The target is a bacterial PilZ domain-containing protein.

Target sequence: MTTDDIDRRKKLRVDFKTTIFLKTDLSEIHIEGNSKDLSLKGMFIHTREETAIGTKCRIEVNLTGMTEPLSLHMQGKIVRKDLNGIAVEFDSMDLDSYTHLKNLVRYNTADPDDVQ

Starting nanobody, numbered sequentially along the chain: QVQLQESGGGLVQAGGSLRLSCKASGITSTPDYTTWYRQAPGKERELVALINRFGNTYTVDSVKGRFTISRDNVQNTVYLEMNNLKPEDTAVYYCNALSVDDLEDYWGQGTQVTVSS

In silico complex, binder last:
Amino acid sequence: MTTDDIDRRKKLRVDFKTTIFLKTDLSEIHIEGNSKDLSLKGMFIHTREETAIGTKCRIEVNLTGMTEPLSLHMQGKIVRKDLNGIAVEFDSMDLDSYTHLKNLVRYNTADPDDVQ
Amino acid sequence: QVQLQESGGGLVQAGGSLRLSCKASGITSTPDYTTWYRQAPGKERELVALINRFGNTYTVDSVKGRFTISRDNVQNTVYLEMNNLKPEDTAVYYCNALSVDDLEDYWGQGTQVTVSS
């Protein structure tokens, strides 16, 4: 097994730029991000905004660089914060968002041969 | 290793009801997502219903009000209750379980549902 074989298996990592709208009862955060910070369970948002752990939120993530515009819609809550930002855990999403997010996450994290 | 087994399919007349079961074995925790898909002959597999680890559910518009997804955490079984069945619901129904930390989803073998007119 050569170094070329390993490199060939990993060369299809594609990150998409995202625009994130996070809305709580008290505020609305608009920030740019990257699809690598998304998972099927949640996302990390790089922000200095003060938000309380446990705050319920609605999240809209818009992906750019796609052939067609793609918006994901989730609901969740803030579960962690640190010096770099906040983590949001998703508690619901519609089926279109689930399908697109599943495909996106698997494309970014798996060997291209394993992507469905 | 996680295994999923569907059951409850069969032949039913239009207007009838069936309850499908998806029993999971070899799991250590509730999957992050459990979904039902169906595939009719000559058609693409389509997502029908979803339940997440919190118990929140969603169904596709074409079965809204007729199908209900639910879970029994004691028996590690997810159900698809199908009412007022129509011939267009005829398909092989598959369940899928996904735990995000495993980076792998698991599929059952499928169960046939046939709705006669």
């Amino acid at each position: 097994m050569t170094t070329d074989d390993i490199d060939r298996r990993k060369k299809l990592r594609v990150d998409f730029k995202t625009t994130i709208f996070l809305k709580t009862d008290l505020s609305e955060i608009h920030i740019e991000g990257n699809s690598k910070d998304l998972s099927l369970k949640g996302m990390f948002i790089h922000t200095r905004e003060e938000t309380a752990i446990g705050t319920k939120c609605r999240i809209e993530v818009n992906l750019t660089g796609m052939t067609e515009p793609l918006s994901l819609h989730m609901q969740g809550k803030i579960v962690r914060k640190d010096l770099n930002g906040i983590a949001v855990e998703f508690d619901s999403m519609d089926l279109d968002s689930y399908t697109h997010l599943k495909n996106l996450v698997r494309y970014n994290t798996a060997d291209p041969d394993d992507v469905q | 290793q996680v295994q999923l087994q569907e059951s409850g399919g069969g032949l039913v007349q239009a207007g009838g009801s069936l309850r499908l079961s998806c029993k999971a074995s070899g799991i250590t925790s509730t999957p992050d997502y459990t979904t039902w898909y169906r595939q009719a002959p000559g058609k693409e597999r389509e997502l029908v219903a979803l339940i997440n680890r919190f118990g929140n559910t969603y169904t596709v518009d074409s079965v809204k009000g007729r199908f209900t997804i639910s879970r029994d955490n004691v028996q590690n079984t997810v159900y698809l209750e199908m009412n007022n069945l129509k011939p267009e619901d005829t398909a092989v129904y598959y369940c899928n379980a996904l735990s995000v930390d495993d980076l792998e989803d698991y599929w059952g073998q499928g169960t046939q549902v046939t709705v006669s007119s």

All structures and binding outcomes here are computed predictions, not measurements.

We begin with D32N/Y58I/D105G. In the starting binder, Asp32 of CDR1 rests against target Lys41, Tyr58 of CDR2 lies on target Asp94 and Leu95, and Asp105 of CDR3 forms salt bridges with target Lys102 and Arg106. The mutant complex is predicted to be far looser, so the starting design remains the baseline. No reliable binding mode emerges. Removing acids beside basic target residues is a plausible cause, though the three mutations cannot be separated.

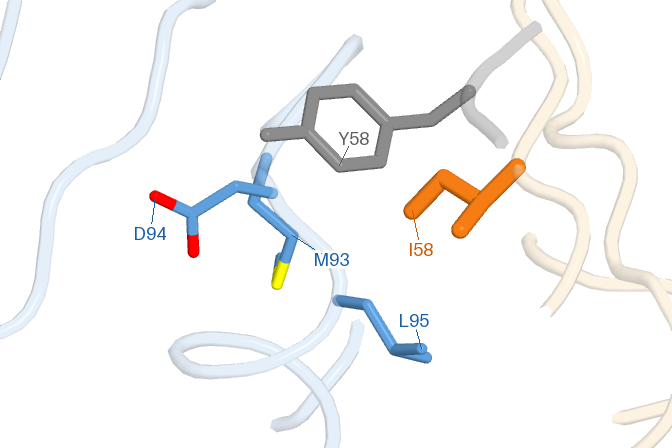
Y58I beside target Met93, Asp94 and Leu95, with the old side chain gray, the new one orange and the target's residues blue. Here and below, any dashes link polar atoms that lie close in one sampled model; only those that persist from model to model count as bonds in the text.

F54L/N56G/Y58D lies entirely in CDR2, where Phe54 contacts target Glu89 and Asp91, Asn56 hydrogen-bonds to the Asp91 backbone, and Tyr58 covers target Asp94 and Leu95. This variant is predicted to strengthen binding and becomes the baseline. Leu54 keeps the same partners, Gly56 only grazes the target, and Asp58 adds a hydrogen bond to the backbone of target Leu95. Elsewhere, binder Leu103 gains a backbone hydrogen bond to target Arg106, while binder Leu98 leaves target Leu40. A carboxylate is a good acceptor for a backbone amide, so Asp58 may contribute, but its share is unknown.

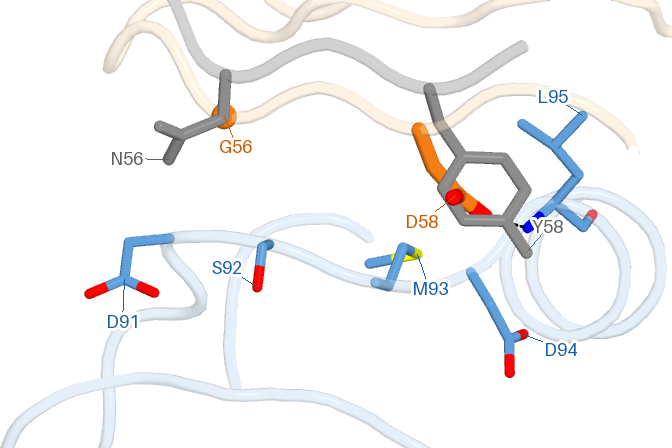
Y58D and N56G along the target stretch from Asp91 to Leu95.

L98F enlarges a CDR3 leucine that sits against the target's helical Tyr98 and Lys102. Predicted affinity hardly departs from the baseline, and leucine stays. The ring reaches target Leu40 and keeps Lys102 but gives up Tyr98. Binder Asp101 gains a salt bridge to target Lys41, while binder Leu103 loses target Val105, so the changes may simply cancel.

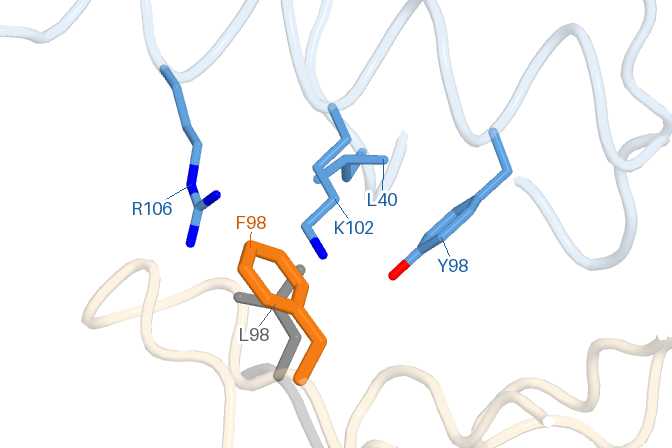
L98F among target Leu40, Tyr98, Lys102 and Arg106.

D32Y replaces the CDR1 aspartate, which in this baseline both touches target Lys41 and forms a salt bridge with it. Modelled binding deteriorates sharply, and the mutation is dropped. The nanobody no longer finds a convincing position. Tyrosine cannot supply the charge pairing, and its bulk may also fit poorly against this target loop.

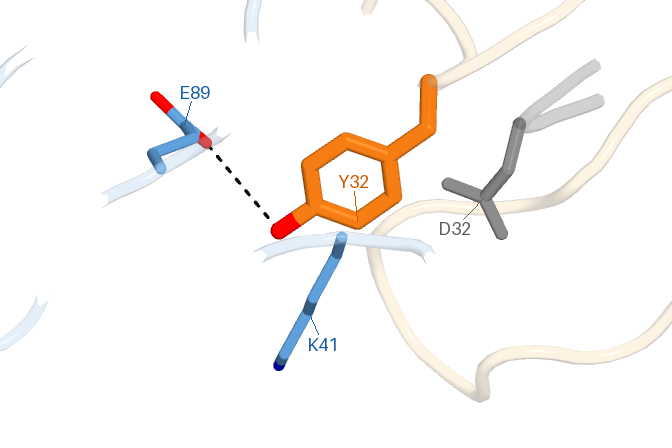
D32Y near target Lys41 and Glu89.

V100W changes the CDR3 valine nestled against target Leu40 and Lys41. Our model suggests that it severely hinders recognition of the target, so valine is kept. There is no trustworthy complex to inspect, but an indole is probably too large for the space the valine occupies.

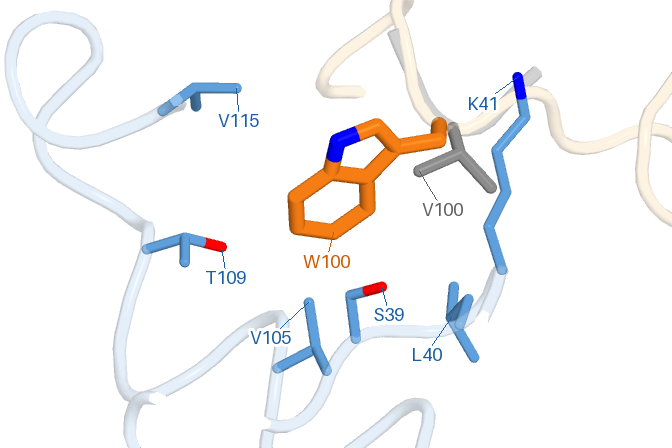
V100W with surrounding target residues, including Leu40, Lys41 and Val105.

N52T alters a CDR2 asparagine that hydrogen-bonds to the backbone of Asp91, on a target strand. The resulting complex is expected to be tighter, and this variant becomes the baseline. Thr52 preserves the bond and also sits snugly against Asp91. Binder Gly56 now makes a main-chain hydrogen bond with the same residue's backbone, and binder Tyr33 reaches target Met93, although binder Leu103 lets go of target Val105 and Arg106. The short, branched threonine seems to seat CDR2 better against the strand.

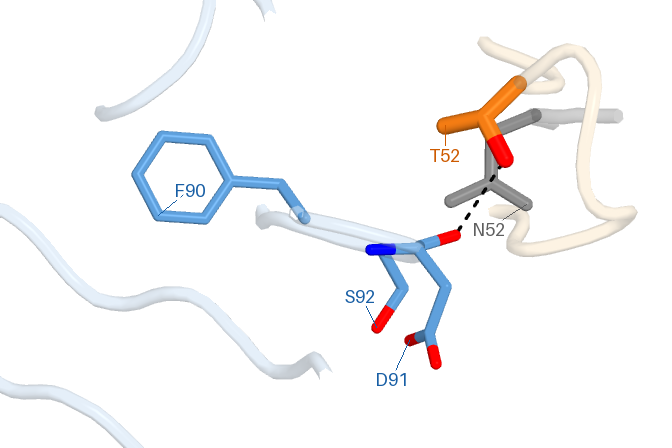
N52T beside target Phe90, Asp91 and Ser92.

In D32E/Y33M/T59V, the residues replaced are Asp32, paired with target Lys41; Thr59, at the fringe of target Leu95; and Tyr33, which contacts target Leu40, Met93 and Tyr98 and hydrogen-bonds to the Leu40 backbone. The combination is predicted to weaken binding greatly and is set aside. No dependable arrangement is found. Methionine lacks both the ring and the hydroxyl of tyrosine, and the longer glutamate may misplace its charge; either could be responsible.

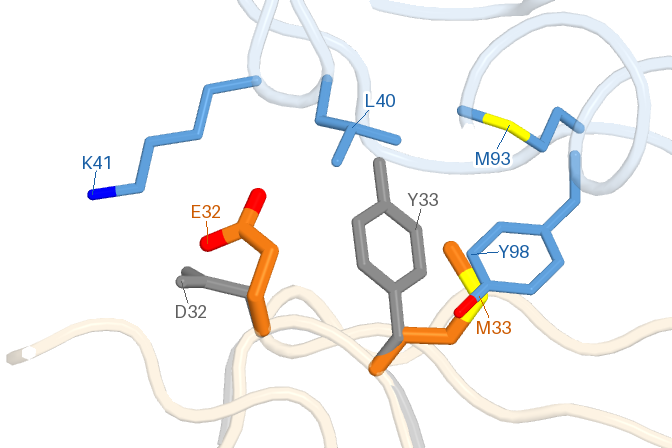
Y33M and D32E, laid onto the earlier design's pose, with target Leu40, Lys41, Met93 and Tyr98.

D58K/T59I/L98I involves Asp58, which lies on target Asp94 and bonds to the Leu95 backbone, its peripheral neighbour Thr59, and Leu98, against target Tyr98 and Lys102. Computed affinity declines steeply, leaving the baseline in place. Lys58 lies along target Met93, Asp94 and Leu95 without the hydrogen bond, and both isoleucines make only glancing contact. New contacts from binder Val60 to target Leu95 and binder Leu103 to target Thr109 evidently do not compensate. The lost bond and looser packing at binder position 98 are both reasonable suspects.

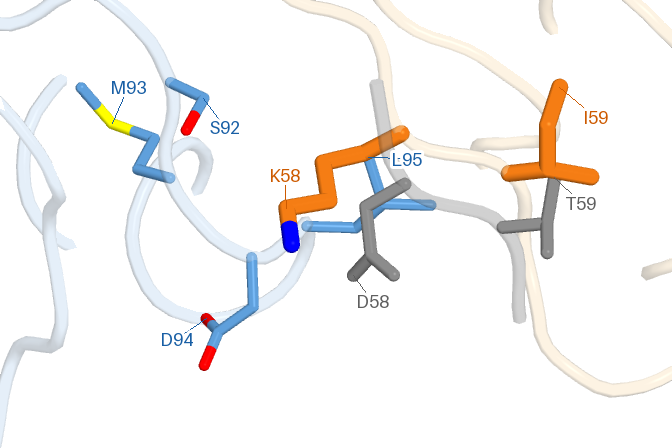
D58K and T59I near target Ser92, Met93, Asp94 and Leu95.

D32N/G56E/E104L changes the aspartate paired with target Lys41, the glycine bonded to the target's Asp91 backbone, and a CDR3 glutamate that just brushes target Arg106. Predicted binding deteriorates, and the baseline stands. Asn32 has no lasting contact, Glu56 leans on target Asp91 and Ser92 without the main-chain bond, and Leu104 remains marginal. Binder Leu54 loses target Glu89, though binder Leu103 regains target Val105 and Arg106. The missing salt bridge and a disturbed CDR2 could each contribute.

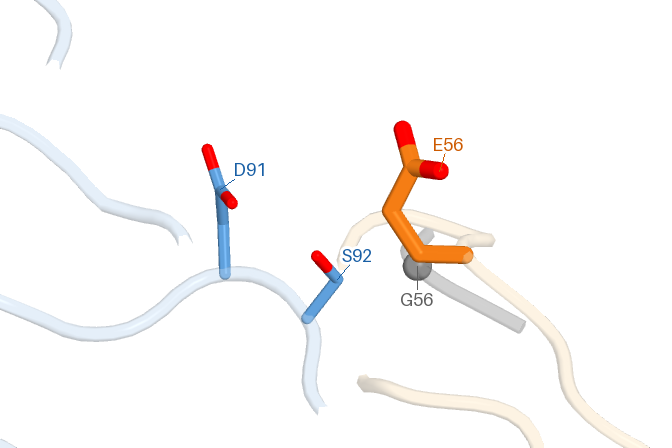
G56E beside target Asp91 and Ser92.

L103V shortens a CDR3 leucine that has no persistent partner in the baseline. The model suggests that recognition is essentially unaffected, and the mutation is not carried forward. Val103 makes a backbone hydrogen bond to target Arg106, but that bond comes and goes between variants and appears to count for little.

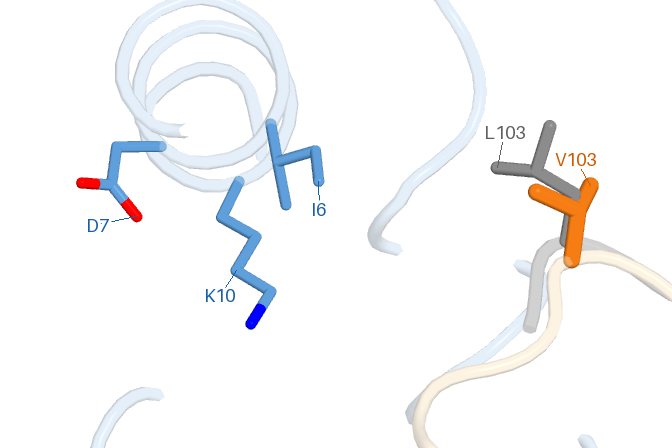
L103V with target Ile6, Asp7 and Lys10.

G56D changes only the glycine whose main chain bonds to that of target Asp91. The complex is predicted to be much looser, so glycine stays. Asp56 touches target Ser92, but the bond is gone and its carboxylate lies close to that of target Asp91. Binder Thr52 and Leu54 also lose their packing against target Asp91 and Glu89, respectively. Repulsion and added bulk probably push CDR2 off the strand, which would also fit the variant containing Glu56.

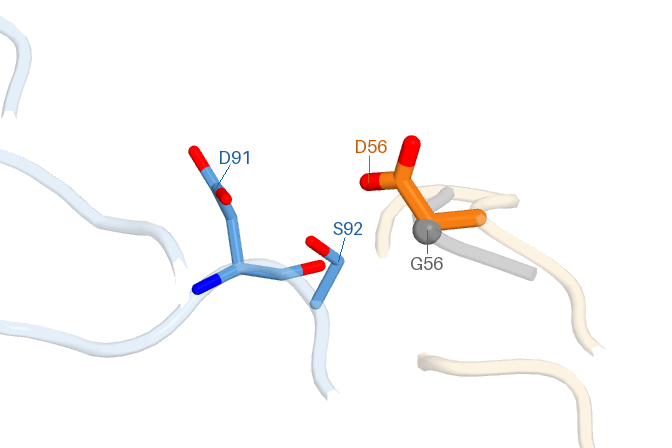
G56D beside target Asp91 and Ser92.

T59V swaps a hydroxyl for a methyl on a CDR2 residue that scarcely reaches target Leu95. It is predicted to leave binding about the same, and the baseline keeps threonine. Val59 is just as peripheral. This suggests that the earlier loss with D32E/Y33M/T59V comes from one or both CDR1 mutations.

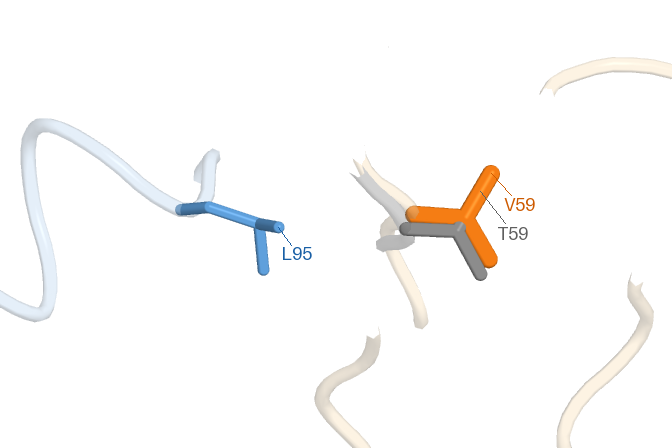
T59V near target Leu95.

Y33V/L54N/G56H replaces the tyrosine lying among target Leu40, Met93 and Tyr98, the leucine over target Glu89 and Asp91, and the glycine bonded to Asp91. Expected affinity falls far below the baseline, and the variant is discarded. The binder cannot be placed with any certainty. Valine may leave a gap where the ring was and histidine may crowd the strand, but neither effect is isolated.

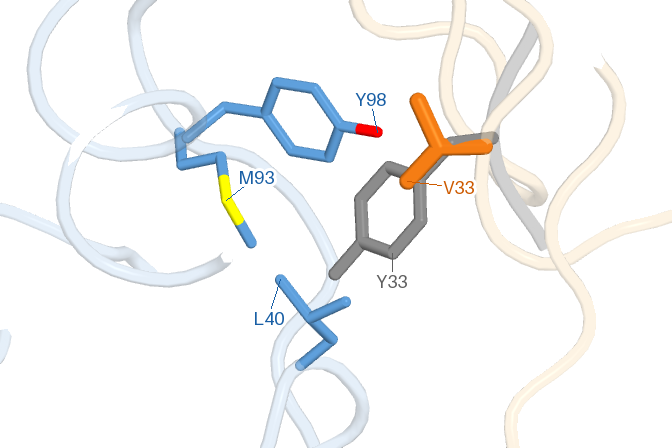
Y33V among target Leu40, Met93 and Tyr98.

Y33R changes that tyrosine alone, with its largely nonpolar contacts and its hydrogen bond to the backbone of target Leu40. Modelled binding worsens drastically, so Tyr33 is retained. Again no credible complex results. A flexible, charged side chain is presumably a poor substitute for an aromatic ring among leucine, methionine and tyrosine.

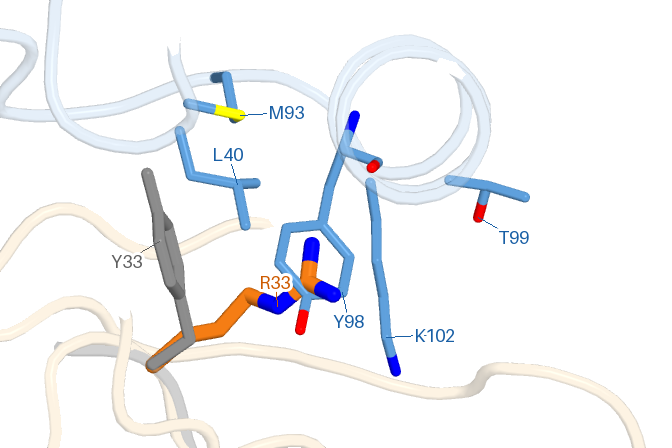
Y33R, laid onto the earlier design's pose, with target Leu40, Met93, Tyr98, Thr99 and Lys102.

L98R/D102N/L103G lies within CDR3, where Leu98 contacts target Tyr98 and Lys102, and the other two residues have no stable partners. Our model suggests that it strongly impairs recognition, and it is not adopted. Arg98 puts a positive charge beside target Lys102, and binder Asp105 loses its salt bridge to that lysine. Binder Asn102 and Gly103 remain uninvolved. Repulsion is the natural reading, although a more flexible loop could also matter.

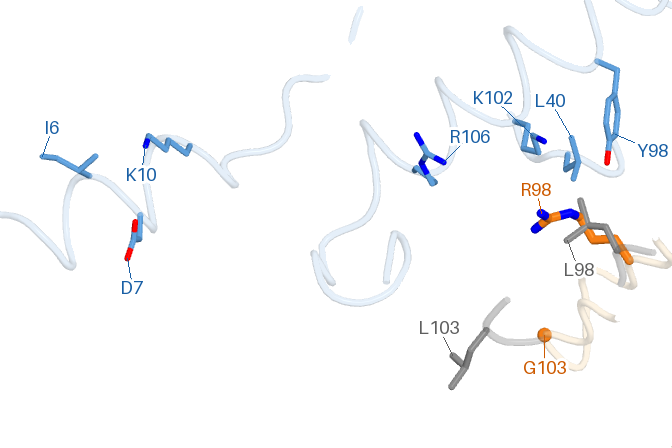
L98R and L103G with nearby target residues, including Leu40, Tyr98, Lys102 and Arg106.

L103I exchanges the unengaged CDR3 leucine for its isomer. The complex is predicted to be about as tight as the baseline, which is kept. Ile103 only skims target Arg106, and as with valine, the side chain seems to add little to the interface.

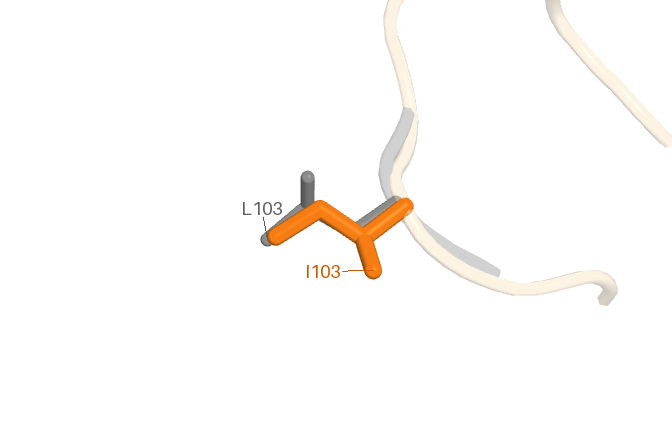
L103I, with the old binder laid onto the new pose and no target residue close enough to be drawn.

The best design overall carries N52T/F54L/N56G/Y58D. Its interface is modelled with confidence, and it is predicted to bind far better than the starting nanobody.

Final sequence: QVQLQESGGGLVQAGGSLRLSCKASGITSTPDYTTWYRQAPGKERELVALITRLGGTDTVDSVKGRFTISRDNVQNTVYLEMNNLKPEDTAVYYCNALSVDDLEDYWGQGTQVTVSS

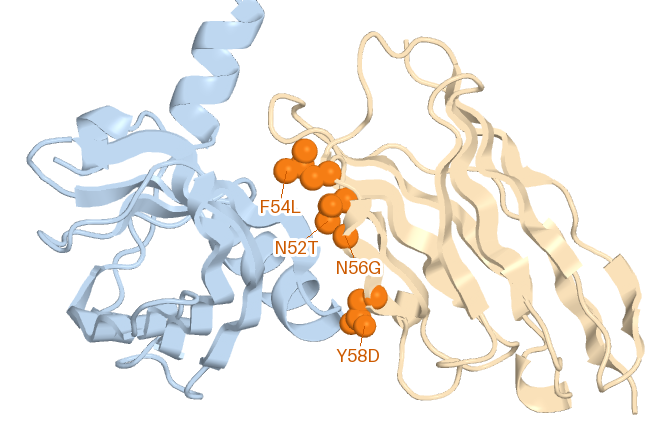
The whole final complex, with the target pale blue, the binder pale orange and the side chains that differ from the start as orange spheres.

The predictions favor a compact CDR2 fitted closely to the target from Glu89 to Leu95, making hydrogen bonds to its backbone. On the binder, that means threonine at 52, the only gain shown by a single mutation, and glycine at 56, where an acid faces the target's own Asp91. Leu54 and Asp58 belong to the favored combination, though neither is tested alone, and binder Arg53 pairs with target Glu89.

Around the target's Leu40 and Lys41, the predictions favor a binder with aspartate at 32 for the salt bridge, tyrosine at 33 for packing and a hydrogen bond, and a small hydrophobic residue such as valine at 100. The target's helical Leu95 and Tyr98 are covered by binder Thr35, Leu47, Leu50 and Leu98, the last replaceable by phenylalanine, while binder Asp105 meets target Lys102 and Arg106. Conservative changes at binder positions 59 and 103 make little computed difference. The things to avoid in the binder are a bulky neutral residue at 32, losing the tyrosine at 33, an acid at 56, a large ring at 100 and, on the less direct evidence of combined mutations, positive charge at 58 or 98.